A binder for this site on the bacterial ATP synthase delta subunit faces a mixed chemical problem. The surface is mostly helical and sets greasy leucine, isoleucine and phenylalanine side chains beside arginines and acidic residues, so a partner has to cover nonpolar patches without stranding the charges next to them.

Target sequence: MQKDIRVARRYAGALFRAALNANALHRVGEDLQRLRVILQEIDALRTFLYSPLIPRDRKKQRIEELFARDLQPITLRLLELIIEKRREPLLEAICEEFEQLREAHEGIMHATVYSAVPLTDDEQQQLLQRLENSTGKQVIATFEVDPSLIGGVRVRLGDYQIDGTIRGTLERLHDHVRLEITRRIRH

Starting design, an 88-residue minibinder: PPKSKGEQKAERLIYIKELRLEIQIDYAKIKKLKRMIKALKKEIKKTKKGSEKWFELKWKLKIAKLMVSILKDFIEAYKKEIKKLESQ

Backbone model:
Amino acid sequence: MQKDIRVARRYAGALFRAALNANALHRVGEDLQRLRVILQEIDALRTFLYSPLIPRDRKKQRIEELFARDLQPITLRLLELIIEKRREPLLEAICEEFEQLREAHEGIMHATVYSAVPLTDDEQQQLLQRLENSTGKQVIATFEVDPSLIGGVRVRLGDYQIDGTIRGTLERLHDHVRLEITRRIRH
Amino acid sequence: PPKSKGEQKAERLIYIKELRLEIQIDYAKIKKLKRMIKALKKEIKKTKKGSEKWFELKWKLKIAKLMVSILKDFIEAYKKEIKKLESQ
Repeated sequence: MQKDIRVARRYAGALFRAALNANALHRVGEDLQRLRVILQEIDALRTFLYSPLIPRDRKKQRIEELFARDLQPITLRLLELIIEKRREPLLEAICEEFEQLREAHEGIMHATVYSAVPLTDDEQQQLLQRLENSTGKQVIATFEVDPSLIGGVRVRLGDYQIDGTIRGTLERLHDHVRLEITRRIRH
Repeated sequence: PPKSKGEQKAERLIYIKELRLEIQIDYAKIKKLKRMIKALKKEIKKTKKGSEKWFELKWKLKIAKLMVSILKDFIEAYKKEIKKLESQ
């Protein structure tokens, strides 16, 4: 599982850099979404793509027949490359890793906010605004109730988690998130 | 323990029979798909060009044709695998 994810990250990274260089990041993202949907809906195509009995040239031929007019050239080249290397089973993981790279590039972060009682709409909006101000990124938040909390909130942002009052948590989160994001970007 | 040569041969023969069954199943699927393609072509002719229904039918037709091609590719692959196994 970890070996598969590291290989998938290499393919996704290469695709991401090529898409950036071609100013095609959004179009490639759309291509990958279409591919995932088609493969989920058409079992015969998925079985065909993953079969070790089908020659690689034939797989490339059918993929070109289906997609050559509809995919960006670099997306089609990635498909052909993973077919040539017999890495077809990694395609879903590659799509997921590319999406994560795109979200990071576009400044989108996901957060989960746990609270002892449901937050009001106003409280949710205030927390989102502070998270966005602290990170400098667009934050997409899920709000959950965890009655085991004594009070205040717990915020999970990536690998980081802070407990406390709403005010105190936001101040601590601001300082830690800036340091963590800076460290990850440099690596 | 390692499988005997007799066990390996028996497993090979069972696999060949399975591949032959898959070929017959795929021929039957192709026959059904060809009837579906014929019906889709008729329905497209009766549907307003450019409508949402028309695009939906055109997509289904494209997929049905692709599935016929894919099944033929599988049949070819199964036949080659059988030939390889029988040469052992």

Every structure and every effect on binding described here comes from computation, and none has been measured. Each step makes one swap in the parent, meaning the best design so far.

Problem: Binder D73, on the second helix, lies against target F48 and R58 and forms salt bridges with target R58 and R62. Say we engineer D73S into the binder. Is the prediction a gain, a loss, or no real change in binding?

Solution: A large loss. The model can no longer place the binder with confidence. Serine has no negative charge to offer the arginines, which probably removes an anchor. The parent keeps D73.

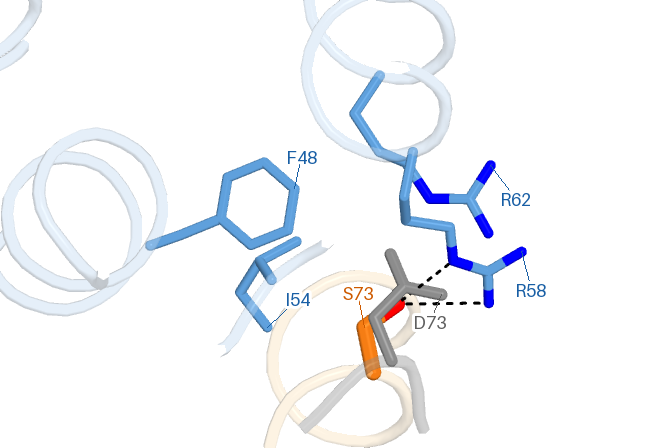
D73S is shown with target F48, I54, R58 and R62, with the old side chain in gray, the new one in orange and target residues in blue. Each close-up shows one of several predicted models, with close polar atoms joined by dashes; some don't hold up in repeat predictions, and the text doesn't count them.

Problem: Binder E81, late in the second helix, only grazes target L53. With E81Q, is the binder predicted to hold the target more firmly?

Solution: No, about as firmly as before. Glutamine grazes L53 too, and the charge seems to matter little beside this nonpolar residue. E81 stays.

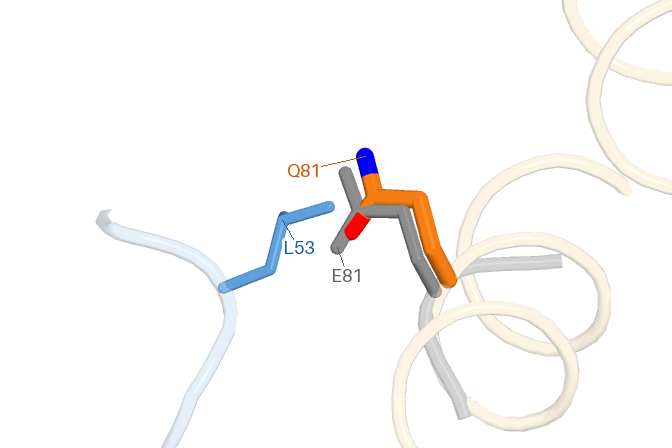
E81Q is shown beside target L53.

Problem: Binder K62 rests on target L66, hydrogen-bonds to its backbone and forms a salt bridge with target D70. Would K62F be predicted to mature affinity?

Solution: No, predicted affinity erodes. The ring still rests on target L66 but can make neither polar bond, the likely cause. Binder M67 gains contact with target I42, while binder L66 and S69 lose their packing on target R62. The swap is dropped.

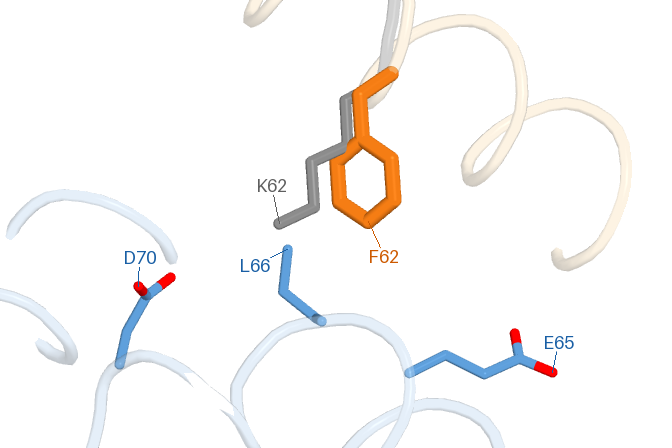
K62F is shown with target E65, L66 and D70.

Problem: Binder Y78 packs against L53 in a target loop. Is it true that Y78F leaves predicted binding unaffected?

Solution: Yes, essentially unaffected. Phenylalanine keeps the contact, suggesting that the hydroxyl adds little to it. The parent retains Y78.

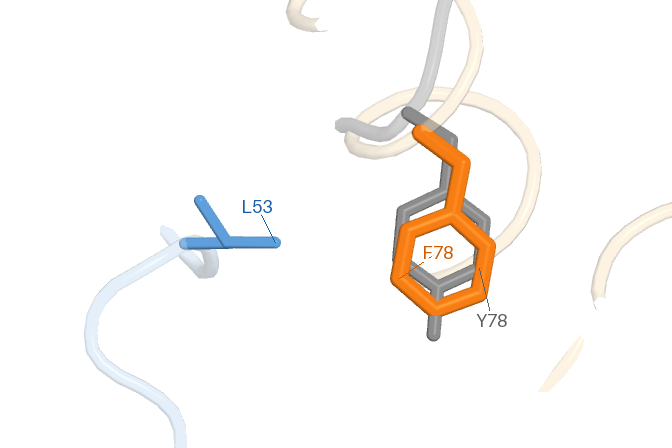
Y78F is shown next to target L53.

Problem: Binder E76 forms a salt bridge with target R58. Say we introduce E76D. Does the model give a gain, a loss, or no real change?

Solution: No real change. The shorter acid hardly reaches R58 and the bridge disappears. It may be dispensable because binder D73 already pairs with that arginine. E76 remains.

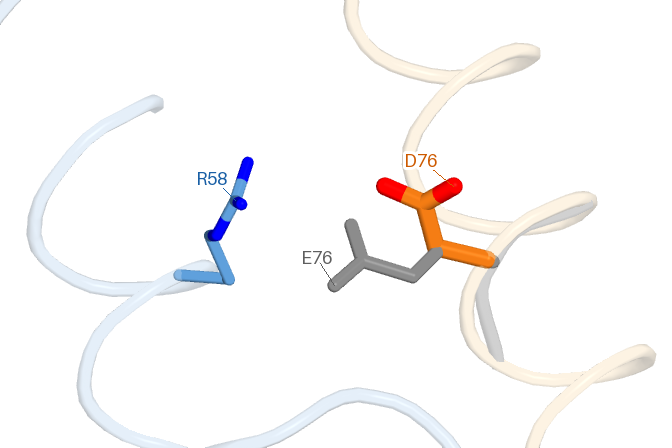
E76D is shown with target R58.

Problem: Binder K62 engages the side chain and backbone of target L66 and the charge of target D70. Would K62L give a firmer predicted hold?

Solution: No, a less firm one. Leucine only brushes target L66 and forms neither polar bond. As with phenylalanine, a nonpolar side chain apparently cannot replace lysine's charged tip. K62 stays.

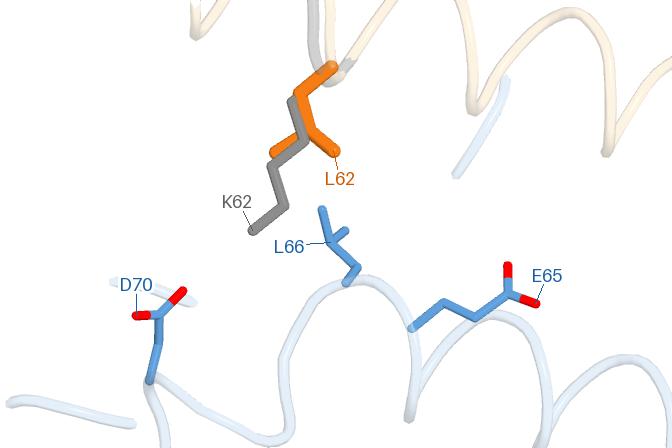
K62L is shown with target E65, L66 and D70.

Problem: Binder I63 sits against target I42. Does I63A count as affinity-maturing in the model?

Solution: No, it erodes predicted affinity. Alanine makes no lasting contact with the target. Binder K62 also loses its backbone hydrogen bond, binder L66 its packing on target R62, and binder I70 its packing on target L45. Isoleucine's bulk probably helps seat this whole stretch of helix, and it is kept.

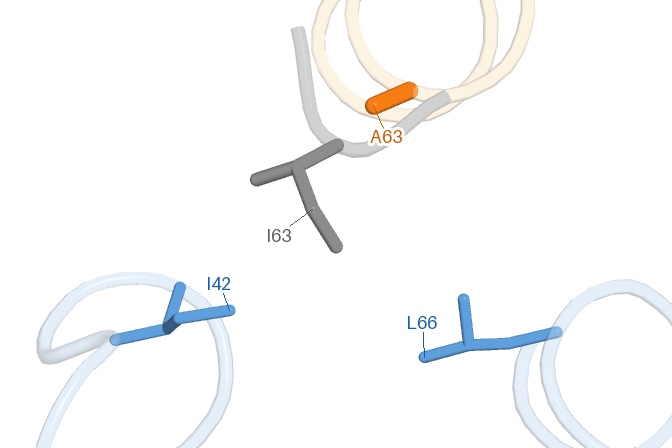
I63A is shown with target I42 and L66.

Problem: Binder M67 makes only glancing contact with target A44. Is it true that M67Q leaves predicted binding unaffected?

Solution: No, predicted binding rises. Glutamine lightly touches target I42 and A44, which hardly explains the gain. A polar amide may simply suit this edge of the interface better than methionine does. M67Q joins the parent.

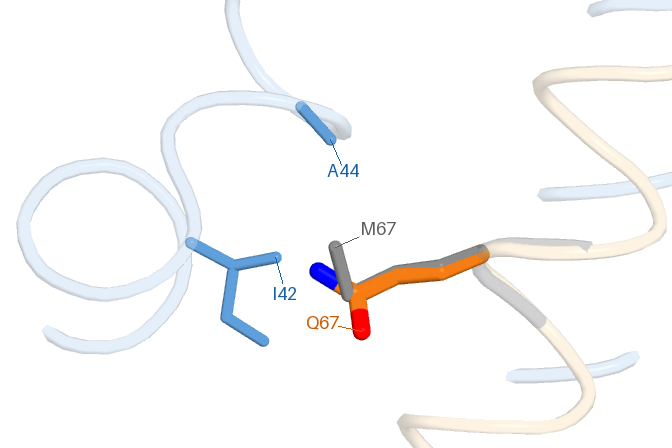
M67Q is shown with target I42 and A44.

Problem: Binder D73 still lies against target F48 and bridges target R58 and R62. Say we put in D73Y. Is a gain, a loss, or no real change predicted?

Solution: A large loss, with no reliable binding arrangement found. Tyrosine could in principle stack on phenylalanine or arginine, but it does no better than serine. Since a small and a large neutral residue both fare badly, the missing charge is the likeliest cause. D73 stays.

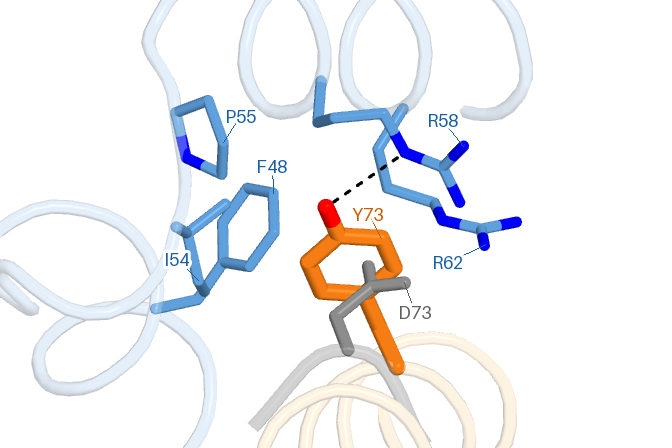
D73Y is shown with target F48, I54, P55, R58 and R62.

Problem: Binder L66 packs against target R62 and the target's own L66. With L66F, does the modelled binder hold on more firmly?

Solution: Yes, more firmly. Phenylalanine keeps those contacts and extends to target I42 and L45, apparently filling a nonpolar patch more completely. Binder Q67 settles onto target I42, binder I70 trades target L45 for A44 and R62, and binder F74 loses target S51. L66F is carried forward.

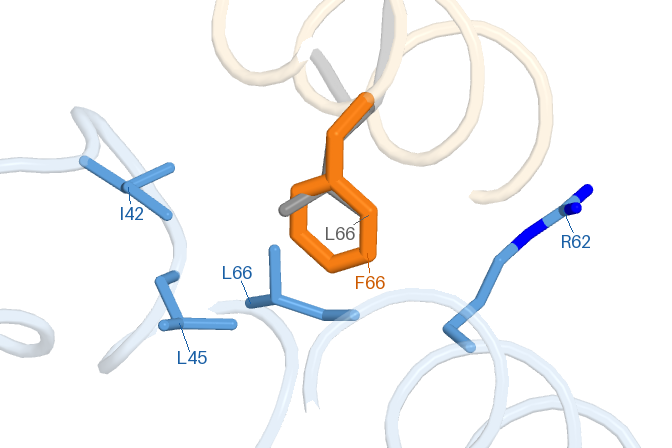
L66F is shown with target I42, L45, R62 and L66.

Problem: Binder Y15, on the first helix, just skims target L53. Would Y15R be expected to mature affinity?

Solution: No, predicted affinity stays flat. Arginine finds no stable partner on the target. Binder F74 regains target S51, while binder E81 loses the packing it has on target L53 in this parent. The tyrosine seems peripheral, and it is left in place.

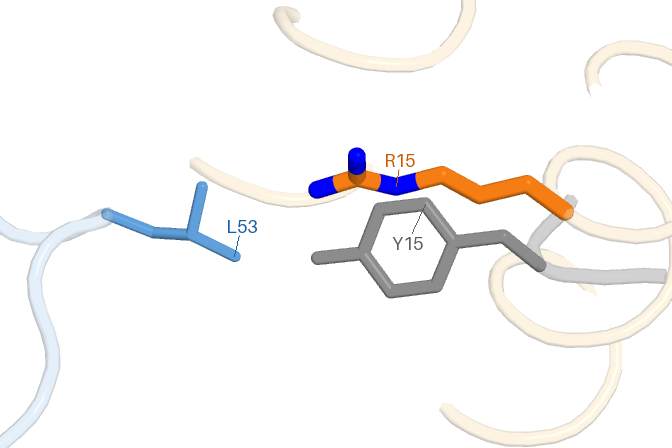
Y15R is shown near target L53.

Problem: Binder L85, near the end of the second helix, has no consistent contact with the target. Is it true that L85K leaves computed binding unaffected?

Solution: Yes, essentially unaffected. Lysine also stays clear of the target, so its charge presumably has nothing there to act on. L85 remains.

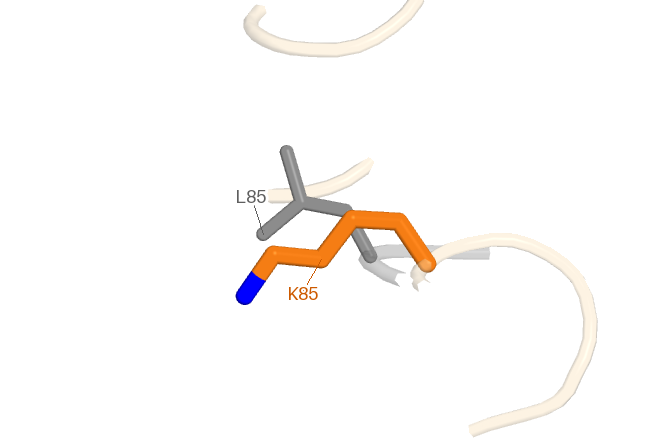
L85K is shown with no target residue close enough to be drawn.

Problem: Binder F66 covers target I42, L45, R62 and L66. Say we engineer in F66Q. Does the prediction show a gain, a loss, or no real change?

Solution: A large loss, and the binder's placement becomes uncertain. A polar amide is probably a poor match for this greasy patch, which accepts leucine and favors phenylalanine. F66 is kept.

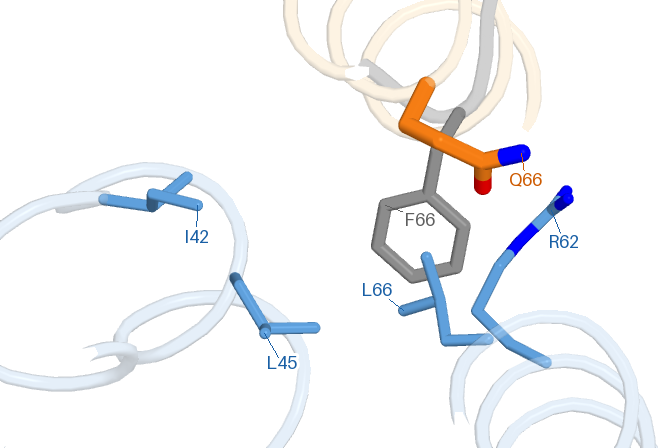
F66Q is shown with target I42, L45, R62 and L66.

Problem: Binder L71, on the second helix, makes no lasting contact with the target. Would L71H give a firmer predicted hold?

Solution: Yes, a firmer one. Histidine only brushes target A44, too little to account for the gain. As at binder position 67, a more polar residue may suit the rim. L71H joins the parent.

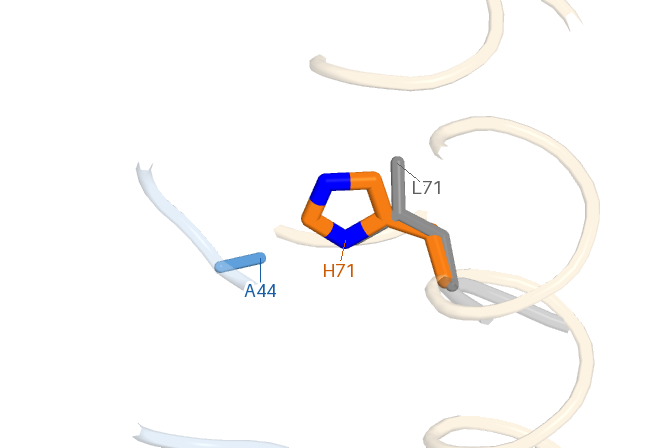
L71H is shown beside target A44.

Problem: In the current parent, binder E81 packs against target L53. Is E81D an affinity-maturing change in the model?

Solution: No, predicted affinity erodes. Aspartate scarcely reaches L53, although binder F74 picks up target S51. Glutamine was tolerated in an earlier parent, so length may matter more than charge here. Aspartate is also less at home in a helix. E81 stays.

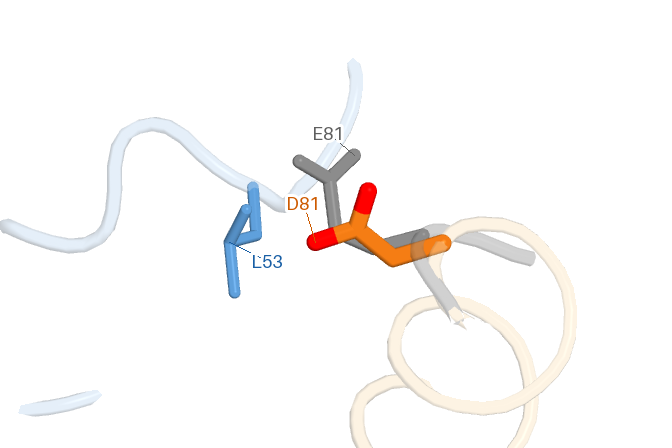
E81D is shown beside target L53.

The best design overall carries L66F/M67Q/L71H. Its predicted binding is far better than that of the starting design, and its interface is modelled with confidence.

Final sequence: PPKSKGEQKAERLIYIKELRLEIQIDYAKIKKLKRMIKALKKEIKKTKKGSEKWFELKWKLKIAKFQVSIHKDFIEAYKKEIKKLESQ

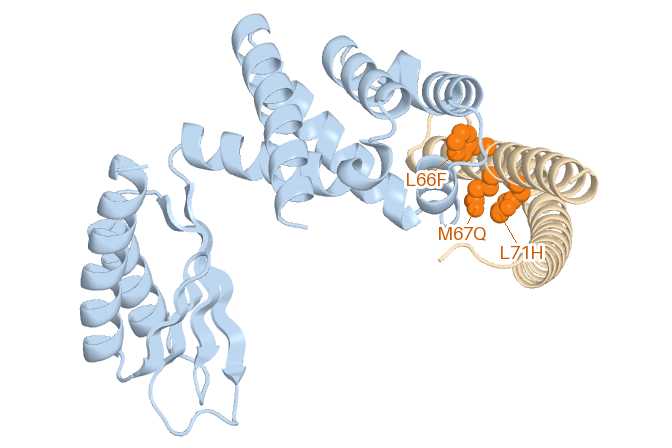
The whole final complex is shown with the target in pale blue, the binder in pale orange and the side chains that differ from the start as orange spheres.

Against this target, the predictions favor one binder helix that combines nonpolar packing with well-placed charges. They favor an acid at binder 73, facing target R58 and R62, and a lysine at binder 62, reaching target D70 and the backbone of target L66. Between these, binder 66 does best with a large nonpolar ring over target I42, L45 and L66, and binder 63 needs enough bulk to meet target I42.

Binder W59 adds packing on target I38 and a hydrogen bond to target E41, while binder I70 and F74 cover target F48, though none of these is varied here. At the rim near target A44, the predictions prefer glutamine at binder 67 and histidine at binder 71, for reasons the contacts leave unclear. Binder positions 15, 76, 78 and 85 tolerate the swaps tried.

The changes the predictions disfavor most are removing the acid at binder 73 and making binder 66 polar. They also count against a nonpolar residue at binder 62 and against shortening the side chain at binder 63 or 81.